The target is a cupin domain-containing protein from a Chloroflexota bacterium.

Target sequence: MSAETFMRVTNRADKPLADLVPGVRRAIFFDAAEGSAQLSFGAVEIDPGREIPVHRHRIGDRYVEEGFFVVDGEGEVRVGEQSSPIRAGSFCVMSPADGFHSIRNTGSKALKFVMCFAGTGVQMERKT

Starting binder: MRISAEEYQLPGGRLYIVQFTVFNEDEDGDLIESPVTEVVFVLDDNGDLNIVVTVRPRRYPRRR

Backbone model:
Amino acid sequence: MSAETFMRVTNRADKPLADLVPGVRRAIFFDAAEGSAQLSFGAVEIDPGREIPVHRHRIGDRYVEEGFFVVDGEGEVRVGEQSSPIRAGSFCVMSPADGFHSIRNTGSKALKFVMCFAGTGVQMERKT
Amino acid sequence: MRISAEEYQLPGGRLYIVQFTVFNEDEDGDLIESPVTEVVFVLDDNGDLNIVVTVRPRRYPRRR
Repeated sequence: MSAETFMRVTNRADKPLADLVPGVRRAIFFDAAEGSAQLSFGAVEIDPGREIPVHRHRIGDRYVEEGFFVVDGEGEVRVGEQSSPIRAGSFCVMSPADGFHSIRNTGSKALKFVMCFAGTGVQMERKT
Repeated sequence: MRISAEEYQLPGGRLYIVQFTVFNEDEDGDLIESPVTEVVFVLDDNGDLNIVVTVRPRRYPRRR
């Protein structure tokens, strides 16, 4: 057994998804409390016709990169005036320079993705 | 950040192995590798997502 091997297991039942906004649920499964130093990740579910409103991610004054992978459903990611369709199998990375973004479910079933922030204790900043 | 994914068809669902790689910079601007986080999950035939998270140290290939 090597001391460099590290494993932390978190199941969905141990950290259930909680309401983020109406029709959107999120859980962060791995963050500072679980011993992470450099990243956090979780899962998101968005009901049909619903969306994560325009927002970005920060830690204090630093804006952070986010990546996600769509596991089920279909939708749209919007960054400023540009948008792209997403579906099961889609990869997306949003850098701090991309700024505010939104993600909406354009399909008839839940849009489900897993996501990673390049940091811990990440805060959601809504656009006002 | 770099994302890679492998998908396997299983009886009763699909297994995904997704790796997230985060790169940070030191004070000199040199990239510092982060541990690779591997997220393993199954989307079963009912559409339920079952997630197992593994964090492993990044290893470089040995030079021959």

All the structures and binding effects described here are predictions rather than measurements.

## L49I and P57R

In the starting binder, our first baseline, Leu49 rests against the target's Val71, and Pro57 against its Glu4 and Thr5. Does a mutant with L49I and P57R bind better?

No, predicted binding is on a par, so the baseline stays. Ile49 only grazes the target's Arg12, Ala43 and Val114, and Arg57 its Glu4, which suggests neither original contact is essential.

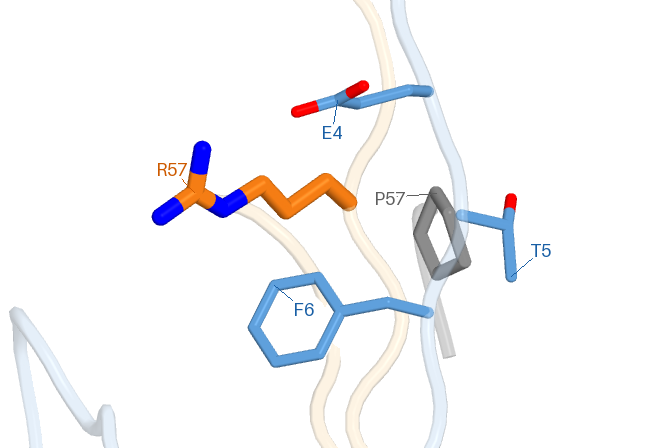
P57R near the target's Glu4, Thr5 and Phe6, with the old side chain gray, the new one orange and target residues blue. Throughout, dashed lines are the polar contacts of just the one model drawn; the discussion ignores those that don't recur across predictions.

## M1Q

The binder's Met1 lies against the target's Glu65, Glu66, Cys116 and Ala118, and its backbone hydrogen-bonds to Glu65. Does M1Q gain or lose affinity?

It loses predicted affinity and is dropped. No reliable pose emerges, but a polar amide is plausibly a poor substitute for methionine's greasy sulfur-containing chain.

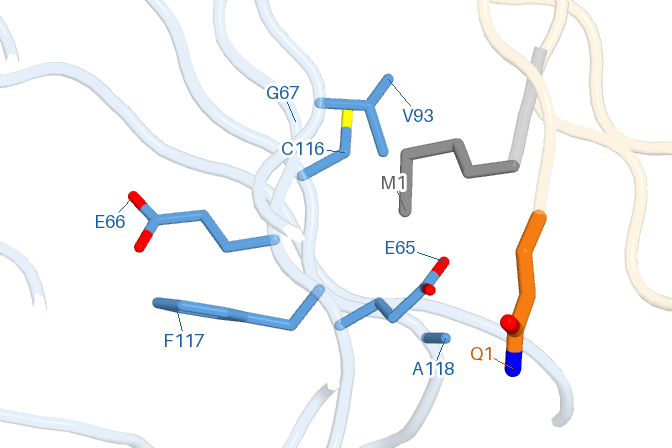
M1Q with the target's Glu65, Glu66, Cys116 and Ala118.

## E38F

The binder's Glu38 has no consistent contact with the target. Does E38F leave binding unchanged?

No, predicted binding goes up, and this becomes the baseline. Phe38 makes no consistent contact either, though the binder's Pro57 now reaches the target's Phe6. These contacts don't readily explain the gain.

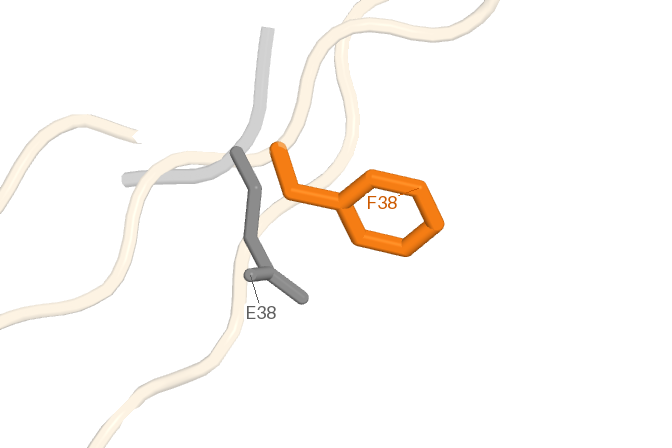
E38F, with no target residue close enough to draw.

## S4P

Ser4, in the binder's first strand, just brushes the target's Phe91. Is S4P likely to gain or lose affinity?

It is expected to lose a great deal, and is discarded without a dependable pose. Proline lacks a backbone NH and fits poorly within strands, so it may distort the stretch holding the binder's Ile3 and Ala5 against the target.

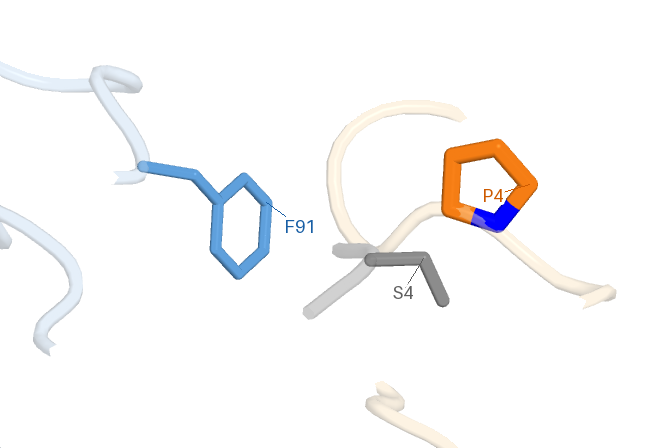
S4P beside the target's Phe91.

## P35T

Pro35, in the binder's third strand, lightly touches the target's Gln38. True or false: P35T would favor binding.

True, and by a large predicted margin, making this the new baseline. Thr35 only skims the target's Leu39, but other contacts rearrange. The binder's Arg14 gains a salt bridge to the target's Asp72, and its Phe20 leaves the target's Phe41 for Gly67 and Phe68. The binder's Ile3 and Ala5 lose Phe68 and Phe91, respectively. Threonine suits strands, so replacing proline probably lets the sheet settle differently.

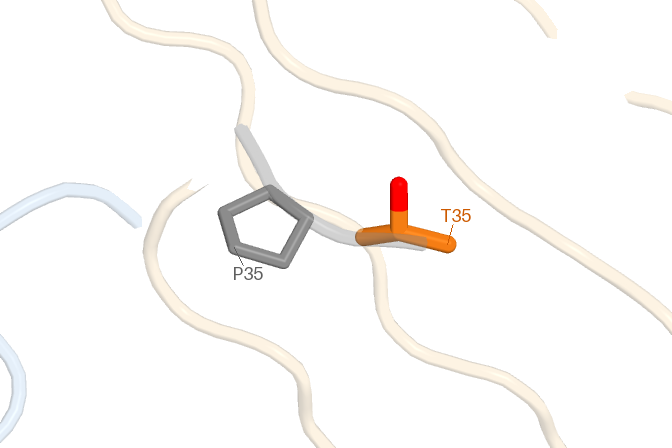
P35T, with the old binder laid onto the new pose and no target residue close enough to draw.

## Y16R and V55W

The binder's Tyr16 sits on the target's Phe69 and Val71, and its Val55 on Phe30 and Phe41. Do Y16R and V55W together improve on the baseline?

No, predicted binding declines sharply, and both are rejected. Arg16 meets the target's Phe69 and Ala88, while Trp55 meets Phe30 and Leu39. The binder's Arg14 and Asn24 also lose hydrogen bonds. Charge on a hydrophobic patch or tryptophan's bulk could be responsible.

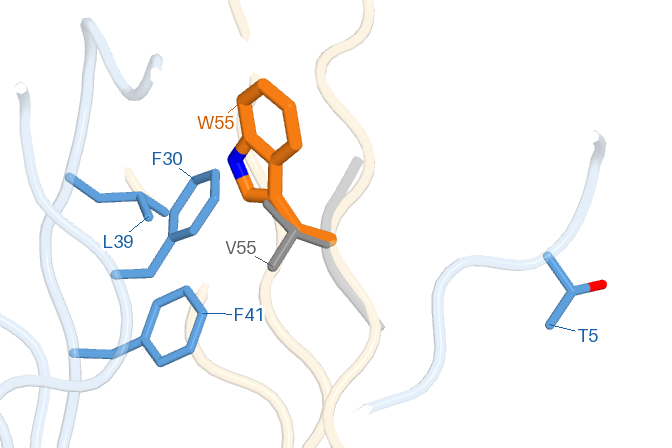
V55W among the target's Thr5, Phe30, Leu39 and Phe41.

## I51Q

The binder's Ile51 leans on the target's Phe29. Does I51Q lose or gain affinity?

It loses heavily in the prediction, so isoleucine stays. Gln51 only brushes the target's Thr10 and Asn11, the pose shifts, and the salt bridge from binder Arg14 to target Asp72 disappears. A hydrophobic side chain against Phe29 seems to help hold the binder in place.

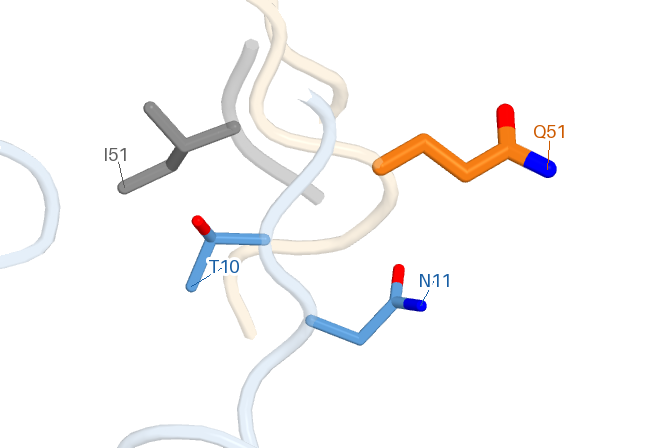
I51Q near the target's Thr10 and Asn11, with the old binder laid onto the new pose.

## M1L and Y16F

The binder's Met1 now touches the target's Glu65, Glu66, Val93 and Ala118, while Tyr16 covers Phe69 and Val71. Do M1L and Y16F leave binding unchanged?

No, modelled binding goes down, and neither is kept. Leu1 trades the target's Ala118 for Gly67, and Phe16 keeps tyrosine's partners. The binder's Arg14 loses its hydrogen bond to the target's Val71 backbone. Either leucine's branching or the missing hydroxyl might be the cause.

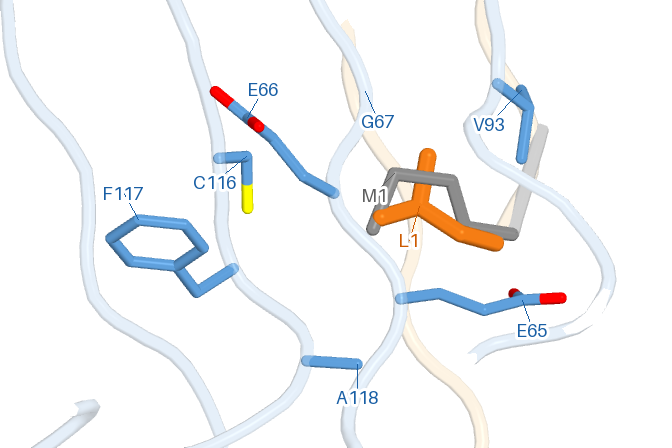
M1L with the target's Glu65, Glu66, Gly67, Val93 and Ala118.

## M1Y

The baseline's Met1 also retains its backbone hydrogen bond to the target's Glu65. Is M1Y likely to gain or lose affinity?

The prediction is a large loss, so methionine remains. Tyr1 contacts the target's Glu66, Gly67, Val93 and Cys116, hydrogen-bonding to the backbones of Gly67 and Cys116, but the Glu65 bond is gone. The rigid ring may fit this spot less well than a flexible chain.

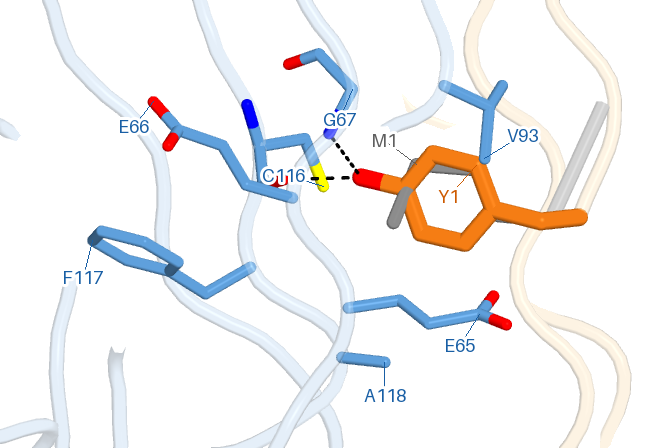
M1Y with the target's Glu65, Gly67, Val93 and Cys116.

## M1A and I3M

Near Met1 and its contacts around the target's Glu65, the binder's Ile3 nestles against Gly67, Phe91 and Val93. True or false: M1A with I3M would favor binding.

False; the pair is predicted to disfavor it strongly and is dropped. Met3 keeps isoleucine's partners, but Ala1 hardly reaches the target's Glu65, and the binder's Phe20 loses the target's Met115. Lost packing at position 1 is a plausible cause, though I3M may contribute.

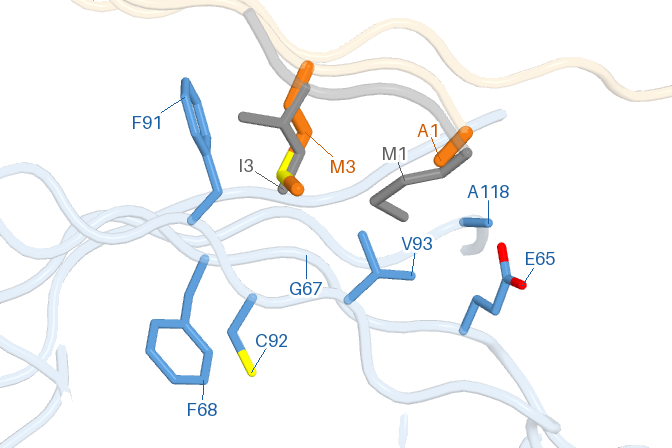
M1A and I3M near the target's Glu65, Gly67, Phe91 and Val93.

## V40A

The binder's Val40 touches the target's Val71. Does V40A bind better than the baseline?

No, computed binding declines, and valine stays. Ala40 makes no lasting contact, and the binder's Phe38, which in the baseline now reaches the target's Phe29, loses that contact. Alanine is probably too small to complete this hydrophobic surface.

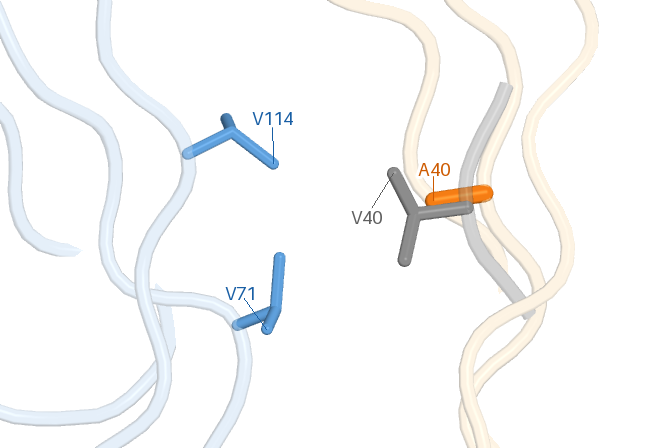
V40A near the target's Val71 and Val114.

## D26N and P57Q

The binder's Asp26 has no regular partner on the target, and Pro57 only grazes the target's Glu4. Does combining D26N and P57Q lose or gain affinity?

It gains predicted affinity, and both mutations enter the baseline. Asn26 brushes the target's Gln38, while Gln57 lightly touches Ala3, Thr5, Met7, Gln38 and Leu39. The binder's Asn24 swaps a hydrogen bond with Gln38 for packing against it. Such faint contacts offer no clear explanation, and neither mutation can take sole credit.

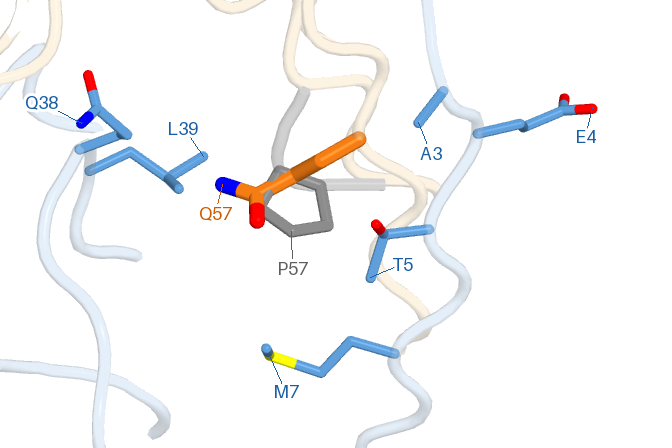
P57Q near the target's Ala3, Thr5, Met7, Gln38 and Leu39.

## P61N

Pro61, in the binder's tail, skims the target's Ser2. Does P61N leave binding unchanged?

Yes, predicted binding is about the same, and the baseline stands. Asn61 brushes the target's Met1 and Ser2, and the binder's Tyr60 picks up that same methionine. This peripheral position seems to contribute little.

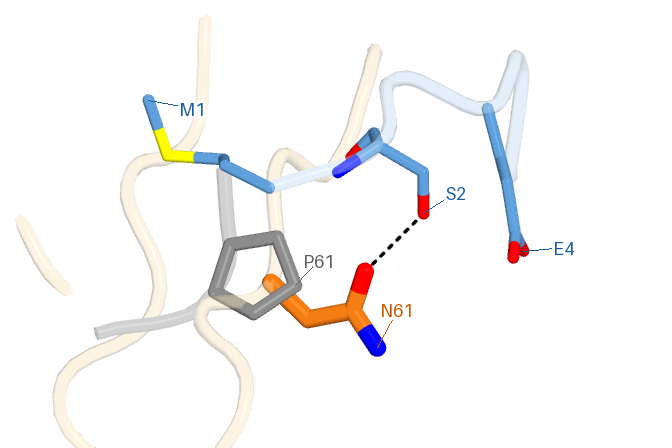
P61N beside the target's Met1, Ser2 and Glu4.

## V42T

The binder's Val42 lies against the target's Val71 and Asp72. Is V42T likely to gain or lose affinity?

It is predicted to lose affinity and is set aside. Thr42 keeps only the Val71 contact, and the binder's Asn24 loses its hydrogen bond to the target's Gln38 backbone. Threonine has nearly valine's shape, so the cost probably comes from putting a hydroxyl where a methyl packed.

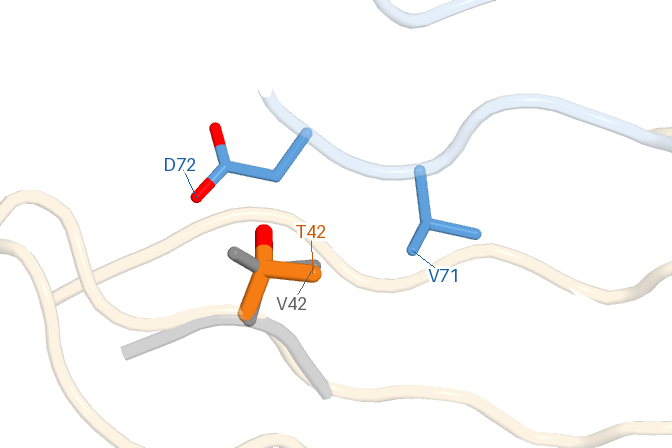
V42T beside the target's Val71 and Asp72.

## F38W and V55E

The binder's Phe38 now sits among the target's Phe29, Phe41, Gly42 and Val114, and its Val55 also touches Phe41. True or false: F38W with V55E would favor binding.

False; modelled binding falls steeply, and neither is adopted. Trp38 finds no stable contact. Glu55 touches the target's Phe30, forms a salt bridge with Arg8 and hydrogen-bonds to Ser36, but the binder's Arg14 loses its bridge to Asp72. The new polar bonds apparently cannot make up for the lost contacts, though the two mutations' effects can't be separated.

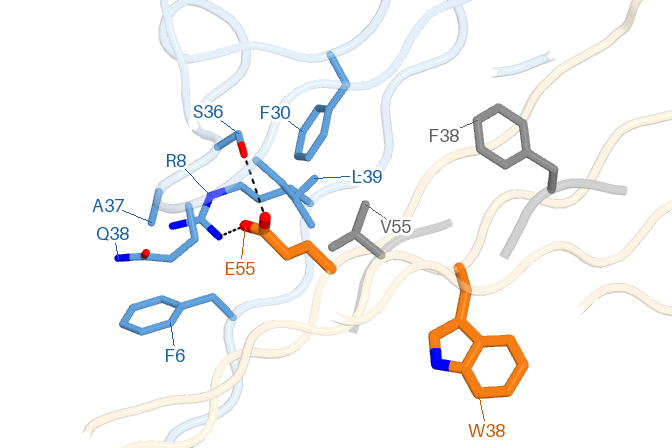
F38W and V55E with the target's Arg8, Phe30 and Ser36.

## I3F and V22K

The binder's Ile3 contacts the target's Gly67, Phe91 and Val93, and its Val22 contacts Ala118. Do I3F and V22K improve binding over the baseline?

No, predicted binding is far weaker, and both are discarded. With no trustworthy pose, crowding at position 3 and an ill-placed charge at position 22 are only guesses.

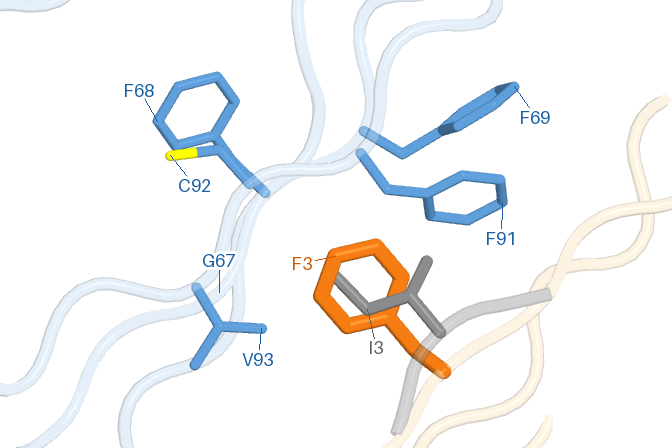
I3F among the target's Gly67, Phe68, Phe91 and Val93.

## E25T

The binder's Glu25 makes glancing contact with the target's Gln38. Does E25T lose or gain affinity?

Neither, according to the prediction, so the baseline is retained. Thr25 touches Gln38 just as lightly, suggesting the charge here matters little.

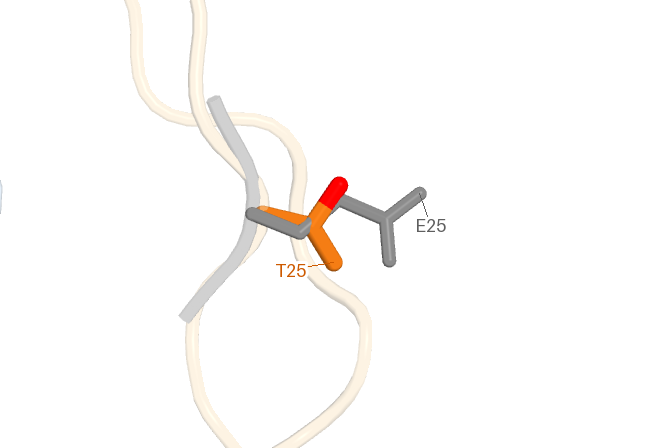
E25T, with no target residue close enough to draw.

## What this target wants

The best design carries D26N, P35T, E38F and P57Q, and is predicted to bind far better than the starting binder.

Final binder: MRISAEEYQLPGGRLYIVQFTVFNENEDGDLIESTVTFVVFVLDDNGDLNIVVTVRQRRYPRRR

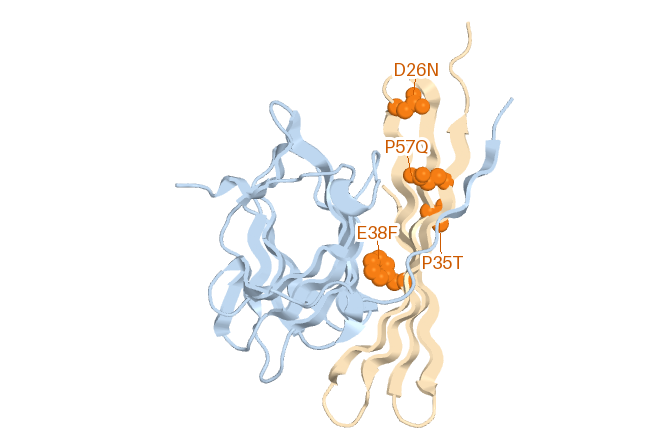
The final complex, with the target pale blue, the binder pale orange and side chains that differ from the start as orange spheres.

The predictions favor a sheet of mostly hydrophobic side chains. At binder position 1, methionine beside the target's Glu65 and Cys116 outperforms every mutant that replaces it. Ile51 and Phe38 cover the target's Phe29, while valines at 40 and 42 meet its Val71. The binder's Ile3, Tyr16, Phe20, Val22 and Val55 extend that packing, although Phe20 is untested and the others are changed only in paired mutants. The salt bridge from binder Arg14 to target Asp72 accompanies the large predicted gain and vanishes in some of the large losses.

The predictions also favor strand-friendly threonine over proline at binder position 35 and, as a pair, Asn26 with Gln57. Peripheral positions 25 and 61 look tolerant. They argue against proline at position 4, polar replacements at 42 and 51, a smaller side chain at 40, and trading hydrophobic packing for extra hydrogen bonds or salt bridges.